# Designing a minibinder against quinol monooxygenase YgiN

The target is quinol monooxygenase YgiN from Eubacteriales.

Target sequence: MFIVLVRYKCKQGLRENYLKAIKDNKIDEMSRSEEGCIRYEYSFGMEEDELILTEIWRDGEAIDYHKNSEHFARLGELKLQYVESTEFEKYSAEQI

Starting binder sequence: MVDDEEVLEDLKEILELVKEFTYKSIMKAQRVLSALKASGKIAPELAEKVDELDDYLFYAGGDKAEKVIELLKDLIKDYRKRIKQ

Structure prediction before any mutation:
Amino acid sequence: MFIVLVRYKCKQGLRENYLKAIKDNKIDEMSRSEEGCIRYEYSFGMEEDELILTEIWRDGEAIDYHKNSEHFARLGELKLQYVESTEFEKYSAEQI
Amino acid sequence: MVDDEEVLEDLKEILELVKEFTYKSIMKAQRVLSALKASGKIAPELAEKVDELDDYLFYAGGDKAEKVIELLKDLIKDYRKRIKQ
């Protein structure tokens, strides 16, 4: 099982617009519907303009399927418009 | 089937695409890398470095381009050494 934490620093004042665009394009819905997706969840960070995405995937094949999806490519387009920078962390994990 | 010369050629293509730093060039770089990972041609001893490159290219996209280019140059250097052996 893999956990991926993504922290977006959105362009000033655009965090809510970024999240709305993600939802309007159904990127969260489609990602969450993938067979190997255990969790795909957005939250607001404590810092201004920070959006956090928590992803949990069954295995590496699930991540590879996600990375090749049209909705992942569309998220890349939205990042150019709304995001100043991205940080990520990836962990191999088991639920205890 | 490992194929060091084909992998080296693909890595060079990915490097040039990342350097172009456009939406289309980054998307193509991601697709070339995905096909390369699925091919079975990557040397097992370099698979972890390829996975690290893949993580940065897909999750950070173009906003970590300097790191992606660094990883690509390291991999290209490693593959050139393998071919000389």

All structures and outcomes here are predictions from computation, and none has been measured experimentally.

## 1. p.Lys37Met/p.Tyr59Phe

The starting design is the first reference. Its Lys37, in helix 2, grazes target Asp64. Its Tyr59, in helix 3, rests against target Val4, Lys67 and Phe88 and makes a backbone hydrogen bond to Lys79.

With both mutations in place, the binder is predicted to bind about as well as before, and the reference stays. The variant has no reliable pose, so the tie says little about whether the lysine's charge or the tyrosine's hydroxyl is dispensable.

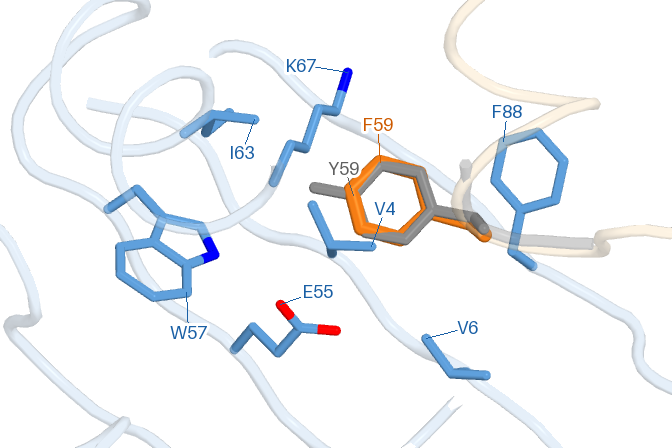
Binder p.Tyr59Phe near target Val4, Glu55, Lys67 and Phe88, with the old side chain gray, the new one orange and target residues blue. Each close-up shows one of several predicted models, with close polar atoms joined by dashes; the description keeps to bonds found in a majority of the models.

## 2. p.Tyr59Lys/p.Asp63Glu

Binder Tyr59 is replaced together with Asp63, a loop residue that touches target Ser85 and Thr86 and hydrogen-bonds to the latter.

Predicted recognition of the target is poorer than in the reference. The complex cannot be modelled with confidence. A lysine may be ill suited to lying between nonpolar target residues and the positive Lys67, but the mutations are not tested separately.

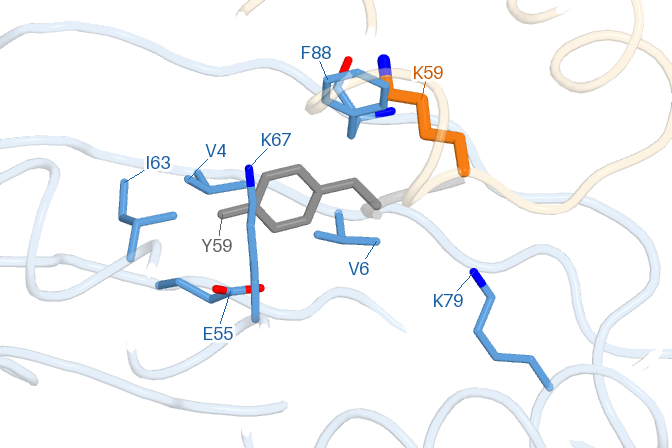
Binder p.Tyr59Lys, laid onto the earlier design's pose, near target Val4, Lys67 and Phe88.

## 3. p.Tyr59Leu/p.Gly62Met

Binder Tyr59, with its contacts to target Val4, Lys67 and Phe88, changes along with Gly62, a loop residue with no lasting target contact.

The pair enhances predicted affinity and becomes the reference. Leu59 keeps target Val4, Phe88 and the backbone bond to Lys79, but loses Lys67. Met62 brushes target Leu80, and binder Tyr23 gains a hydrogen bond to the backbone of target Ala73. Leucine preserves nonpolar packing, while methionine may add some or restrain a flexible loop. Neither can be credited alone.

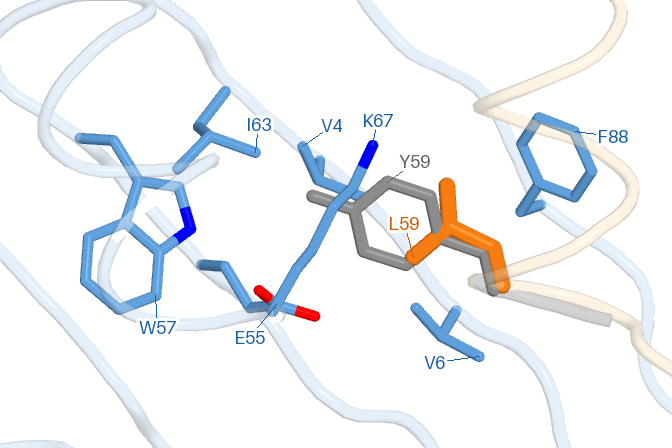
Binder p.Tyr59Leu near target Val4, Val6, Lys67 and Phe88.

## 4. p.Asp54Lys

Binder Asp54, in helix 3, has mixed surroundings: it forms a salt bridge with target Lys67 but lies close to the like charge of target Asp64.

Against the reference, this mutation loses on predicted binding and is dropped. Lys54 bridges to target Asp64 and lies against Lys67. Reversing the charge probably just moves the repulsion, now placing two positive side chains together.

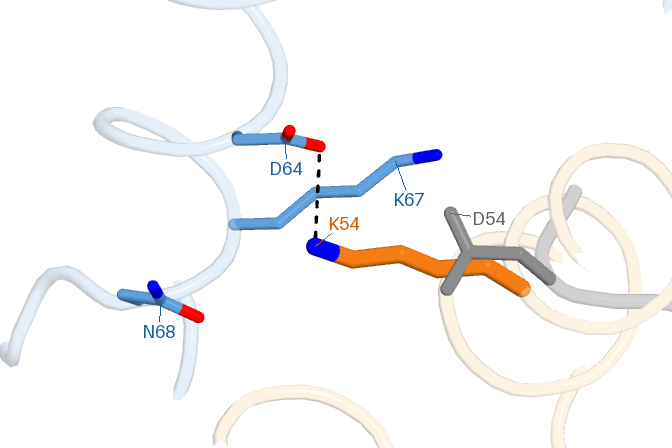
Binder p.Asp54Lys beside target Asp64, Lys67 and Asn68.

## 5. p.Asp55Ala/p.Phe58Pro

Both positions are in binder helix 3. Asp55 forms salt bridges with target Lys67 and Lys90 and touches Phe88, while Phe58 leans on target Lys67 and Phe72.

In silico, the pair is expected to lower affinity sharply, and it is set aside. No dependable pose emerges. Alanine cannot pair with the lysines, and proline both removes an aromatic ring and tends to disrupt helices. Either could account for the loss.

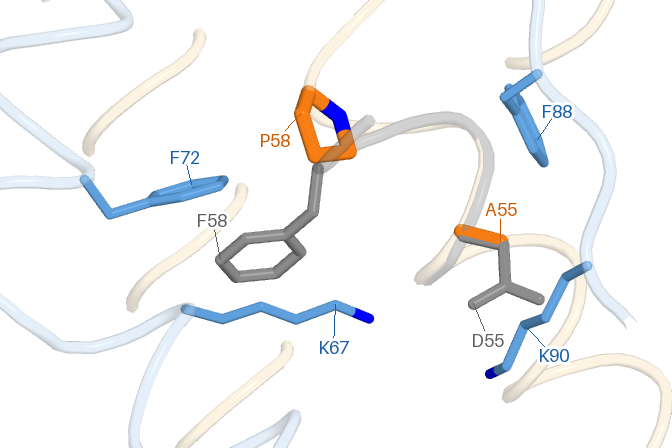
Binder p.Asp55Ala/p.Phe58Pro, laid onto the earlier design's pose, near target Lys67, Phe72, Phe88 and Lys90.

## 6. p.Ala60Val

Binder Ala60 sits in the loop after helix 3, with its methyl group against target Phe88.

With valine here, the binder is predicted to bind worse, so alanine stays. The variant's placement is uncertain and no new contacts can be assigned. A branched side chain may be too bulky for this spot or may strain the loop.

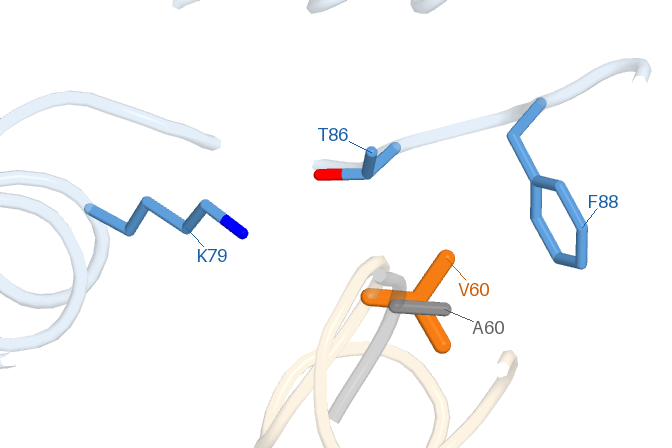
Binder p.Ala60Val near target Lys79, Thr86 and Phe88.

## 7. p.Leu59Tyr/p.Asp63Glu

Binder Leu59 contacts target Val4 and Phe88, with a backbone bond to Lys79. Binder Asp63 touches target Ser85 and hydrogen-bonds to Thr86.

Modelled recognition improves, and this variant, which retains Met62, becomes the reference. The restored Tyr59 reaches target Val4, Val6, Glu55, Lys67 and Phe88 and hydrogen-bonds to Glu55. Glu63 keeps a hydrogen bond to target Thr86 and adds a salt bridge with Lys79, while binder Lys64 now rests on target Glu87.

Tyrosine seems to suit a nonpolar pocket containing an acid, and glutamate's extra carbon plausibly brings its charge within reach of the lysine. Their shares of the gain are unresolved. Glu63 also appears in variant 2, which makes Lys59 the likelier liability there.

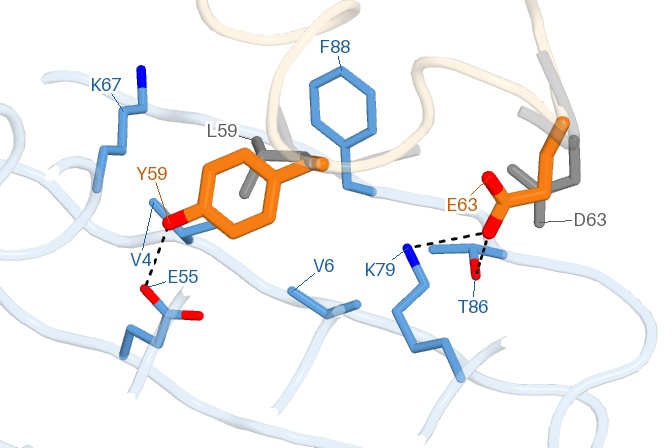
Binder p.Leu59Tyr/p.Asp63Glu among target Val4, Val6, Glu55, Lys79, Thr86 and Phe88.

## 8. p.Lys37Leu/p.Asp55Ala

In the current reference, binder Lys37 forms a salt bridge with target Asp64, and binder Asp55 bridges target Lys67 and Lys90.

The double substitution greatly reduces predicted affinity and is not kept. No convincing pose is found. Losing charge pairing at both positions is a likely cause. Ala55 is shared with variant 5, which casts suspicion on it without isolating it.

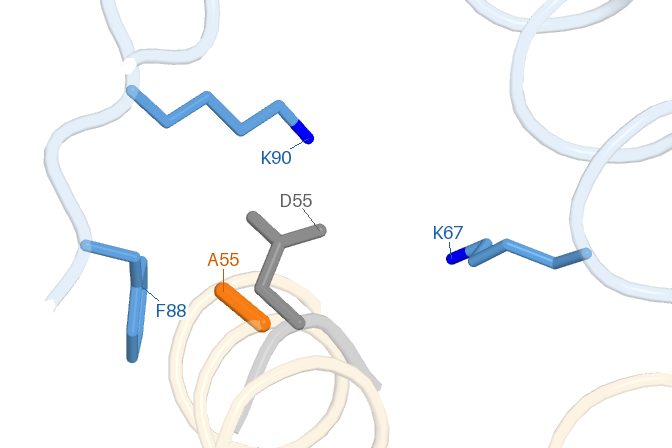
Binder p.Asp55Ala near target Lys67, Phe88 and Lys90.

## 9. p.Asp54Asn/p.Met62Ser

Binder Asp54 sits between target Asp64 and Lys67, and binder Met62 makes only glancing contact with target Leu80.

Against the reference, the pair is predicted to lose by a wide margin and is discarded. Asn54 hydrogen-bonds to target Lys67, while Ser62 has no steady partner. Binder Glu63 loses its salt bridge to target Lys79 and its hydrogen bond to Thr86. Binder Tyr23 leaves target Gly76 and gains a hydrogen bond to Glu77. Met62 may support the neighboring loop more than its light contact suggests, although asparagine could also contribute to the loss.

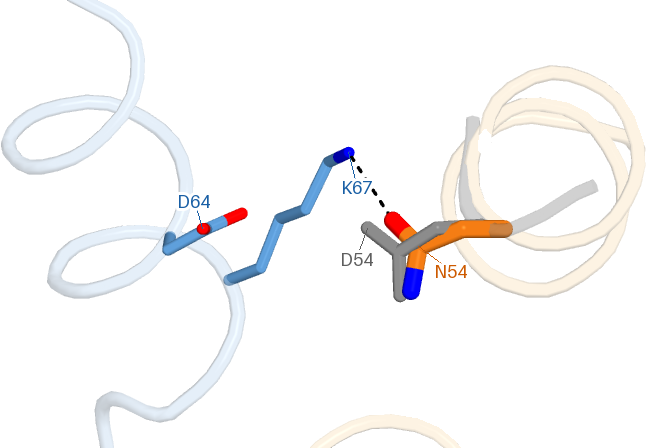
Binder p.Asp54Asn beside target Asp64 and Lys67.

## 10. p.Phe58Leu

The ring of binder Phe58 lies against target Lys67 and Phe72.

In silico, leucine is expected to lower affinity substantially, so phenylalanine remains. Leu58 touches the same target residues, but binder Tyr59 loses its packing on target Glu55 and Lys67, and binder Lys64 loses its packing on target Glu87. Being nonpolar is apparently not enough. A broad, flat ring may be needed to seat this helix and position its neighbors.

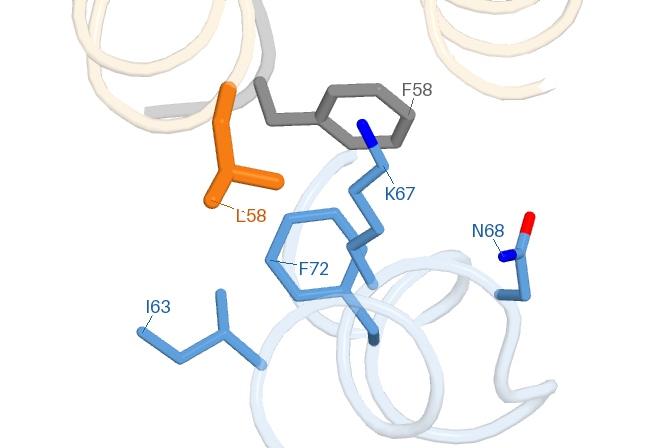
Binder p.Phe58Leu near target Ile63, Lys67 and Phe72.

## 11. p.Tyr59Trp

Binder Tyr59 fills the space among target Val4, Val6, Glu55, Lys67 and Phe88, donating a hydrogen bond to Glu55.

With tryptophan in place, the binder is predicted to bind far worse, and the reference is unchanged. Trp59 keeps the hydrogen bonds to target Glu55 and Lys79 but no longer packs against Val6 or Glu55. The wider ring may not settle as deeply, so a preserved hydrogen bond need not mean a preserved fit.

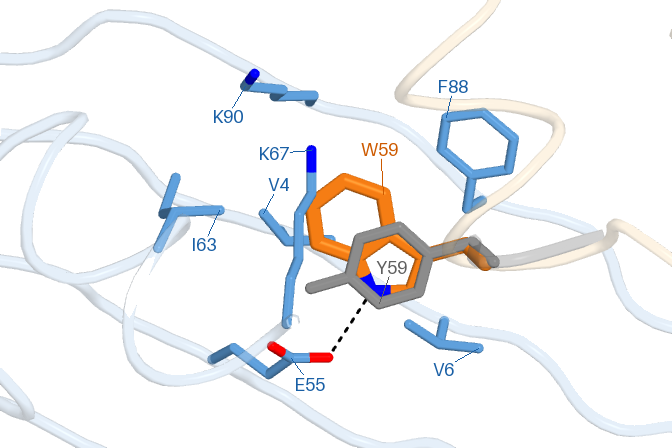
Binder p.Tyr59Trp among target Val4, Val6, Glu55, Lys67 and Phe88.

## 12. p.Tyr23Trp

Binder Tyr23, in helix 2, lies across Gly76, Glu77 and Leu80 on a target helix.

Computed recognition is poorer than in the reference, and tyrosine is retained. Trp23 keeps target Gly76 and Leu80 but loses Glu77, and binder Tyr59 stops packing on target Glu55. The larger ring may shift the binder enough to loosen contacts elsewhere.

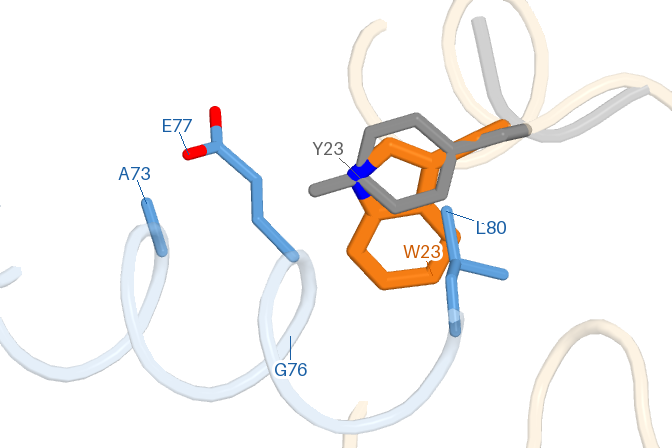
Binder p.Tyr23Trp beside target Gly76, Glu77 and Leu80.

## 13. p.Phe58Asp/p.Tyr59Leu

These adjacent binder rings both touch target Lys67. Phe58 also meets target Phe72, and Tyr59 extends to target Val6 and Glu55.

Replacing both reduces predicted affinity severely, and neither mutation is carried forward. The pose is unreliable. Leu59 is tolerated in variant 3, so Asp58 is the stronger suspect: it could attract the target lysine but offers little to Phe72. Leucine also gives up the hydrogen bond to target Glu55.

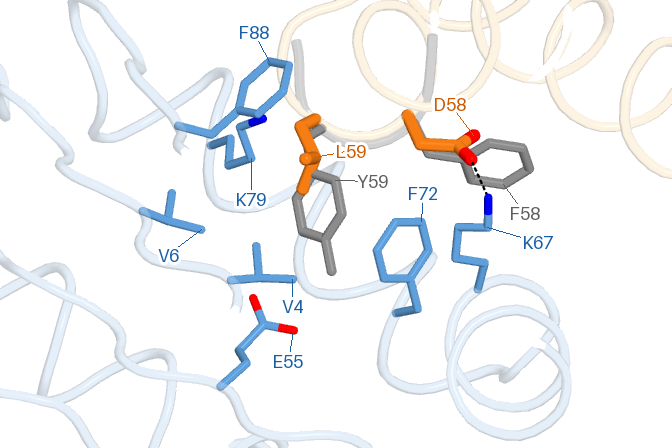
Binder p.Phe58Asp/p.Tyr59Leu near target Val4, Glu55, Lys67, Phe72 and Phe88.

## 14. p.Asp54Ser

Binder Asp54 still pairs with target Lys67 while sitting near the negative Asp64.

Against the reference, serine wins on predicted binding, and this variant takes its place. Ser54 hydrogen-bonds to target Lys67, and binder Tyr59 gains contact with target Phe72. A small, neutral side chain probably satisfies the lysine without repelling either charged neighbor. Asparagine makes a similar bond in variant 9, so that variant's loss may reflect the larger side chain or the accompanying Ser62.

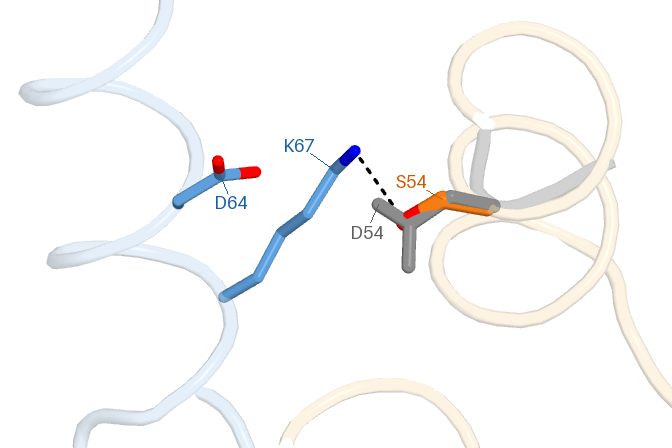
Binder p.Asp54Ser beside target Asp64 and Lys67.

## 15. p.Asp55Trp/p.Lys64Tyr

Binder Asp55 bridges target Lys67 and Lys90. Binder Lys64, in the loop, rests on target Glu87 and forms a salt bridge with it.

In silico, the pair is expected to lower affinity steeply, and it is rejected. Trp55 contacts target Val4, Ile63, Phe88 and Lys90, while Tyr64 only skims target Thr86. Binder Glu63 also loses its bridge to target Lys79 and its packing on Thr86. The added nonpolar contact apparently cannot repay the lost charge pairs, though the cost cannot be divided between the mutations.

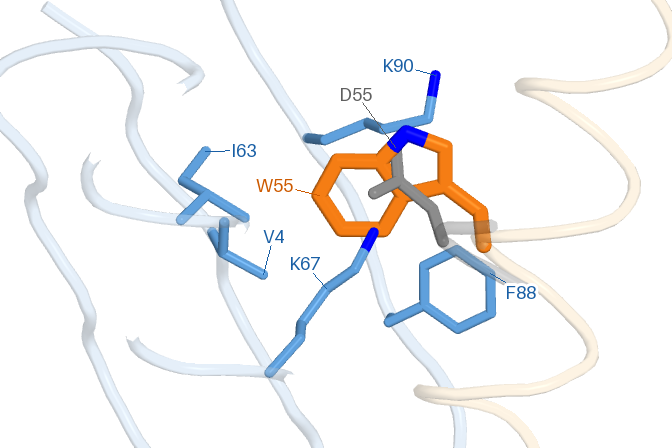
Binder p.Asp55Trp near target Val4, Ile63, Lys67, Phe88 and Lys90.

## 16. p.Asp55Phe/p.Glu63Leu

Both binder acids face target lysines: Asp55 pairs with Lys67 and Lys90, and Glu63 pairs with Lys79 while hydrogen-bonding to Thr86.

With these mutations, the binder is predicted to bind much worse, and the reference holds. Phe55 touches target Val4, Phe88 and Lys90, Leu63 only rests on target Thr86, and binder Lys64 loses its packing on target Glu87. The lysines probably need acidic partners. Every variant lacking Asp55 fares far worse, although each also carries another mutation.

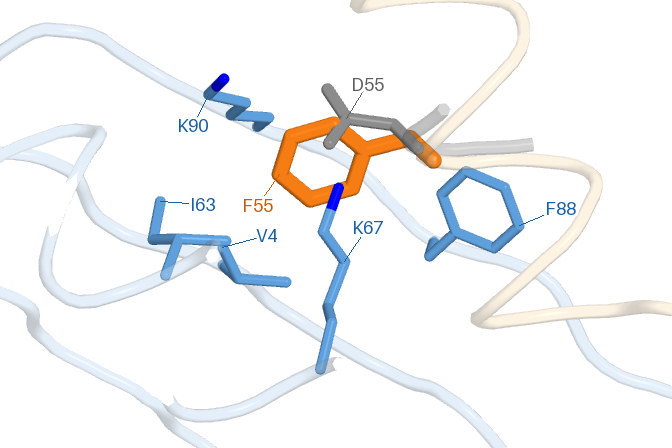
Binder p.Asp55Phe near target Val4, Lys67, Phe88 and Lys90.

## 17. p.Phe58Gln

Binder Phe58 presents its ring to target Phe72 and the side chain of Lys67.

Predicted recognition is far poorer with glutamine, so the reference stands. Gln58 reaches both target residues, but binder Glu63 and Lys64 lose their packing on target Thr86 and Glu87, respectively. As with leucine, touching the same partners does not seem to reproduce the support of an aromatic ring.

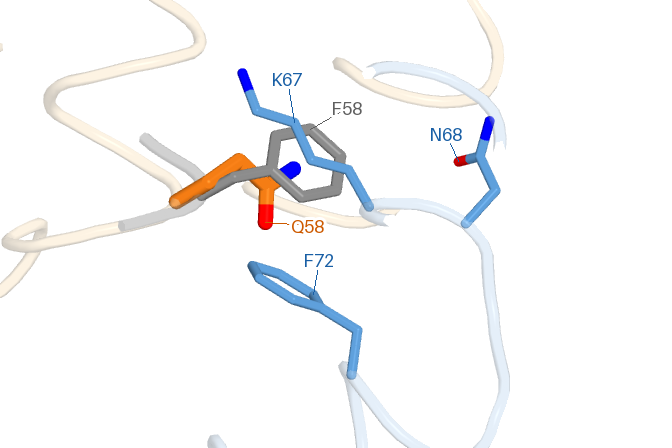
Binder p.Phe58Gln near target Lys67, Asn68 and Phe72.

## The final design and what the target wants

The best design is variant 14, which differs from the start by p.Asp54Ser/p.Gly62Met/p.Asp63Glu. It is predicted to bind far better than the starting design, with a confidently modelled interface.

Final binder sequence: MVDDEEVLEDLKEILELVKEFTYKSIMKAQRVLSALKASGKIAPELAEKVDELSDYLFYAGMEKAEKVIELLKDLIKDYRKRIKQ

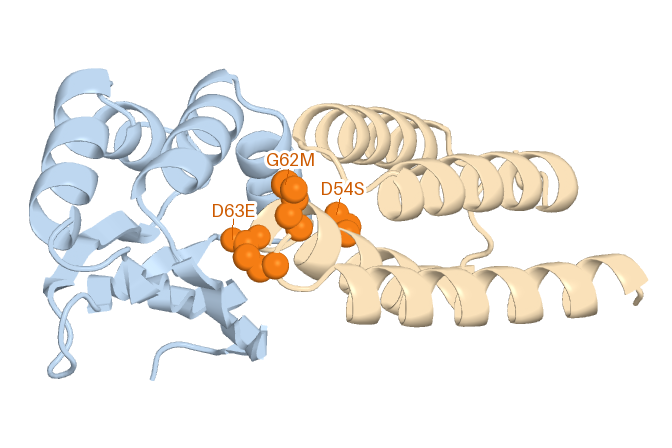
The final complex, with the target pale blue, the binder pale orange and the side chains that differ from the start as orange spheres.

The predictions favor an aromatic center on binder helix 3: phenylalanine at 58 against target Lys67 and Phe72, and tyrosine at 59 reaching target Val4, Val6 and Phe88 while bonding to Glu55. Binder Tyr23 covers target Gly76, Glu77 and Leu80, and a small Ala60 fits against target Phe88.

Around that center, they favor complementary charges: binder Asp55 for target Lys67 and Lys90, Glu63 for target Lys79, Lys64 for target Glu87 and Lys37 for target Asp64. Position 54, between opposite target charges, does best with neutral serine. Met62 is also worth keeping, though the evidence for it and for the charged positions comes from paired mutations.

The predictions argue against nonaromatic residues at binder position 58, tryptophan at 23 or 59, valine at 60, lysine at 54, and trading the salt bridges at 55, 63 and 64 for nonpolar bulk.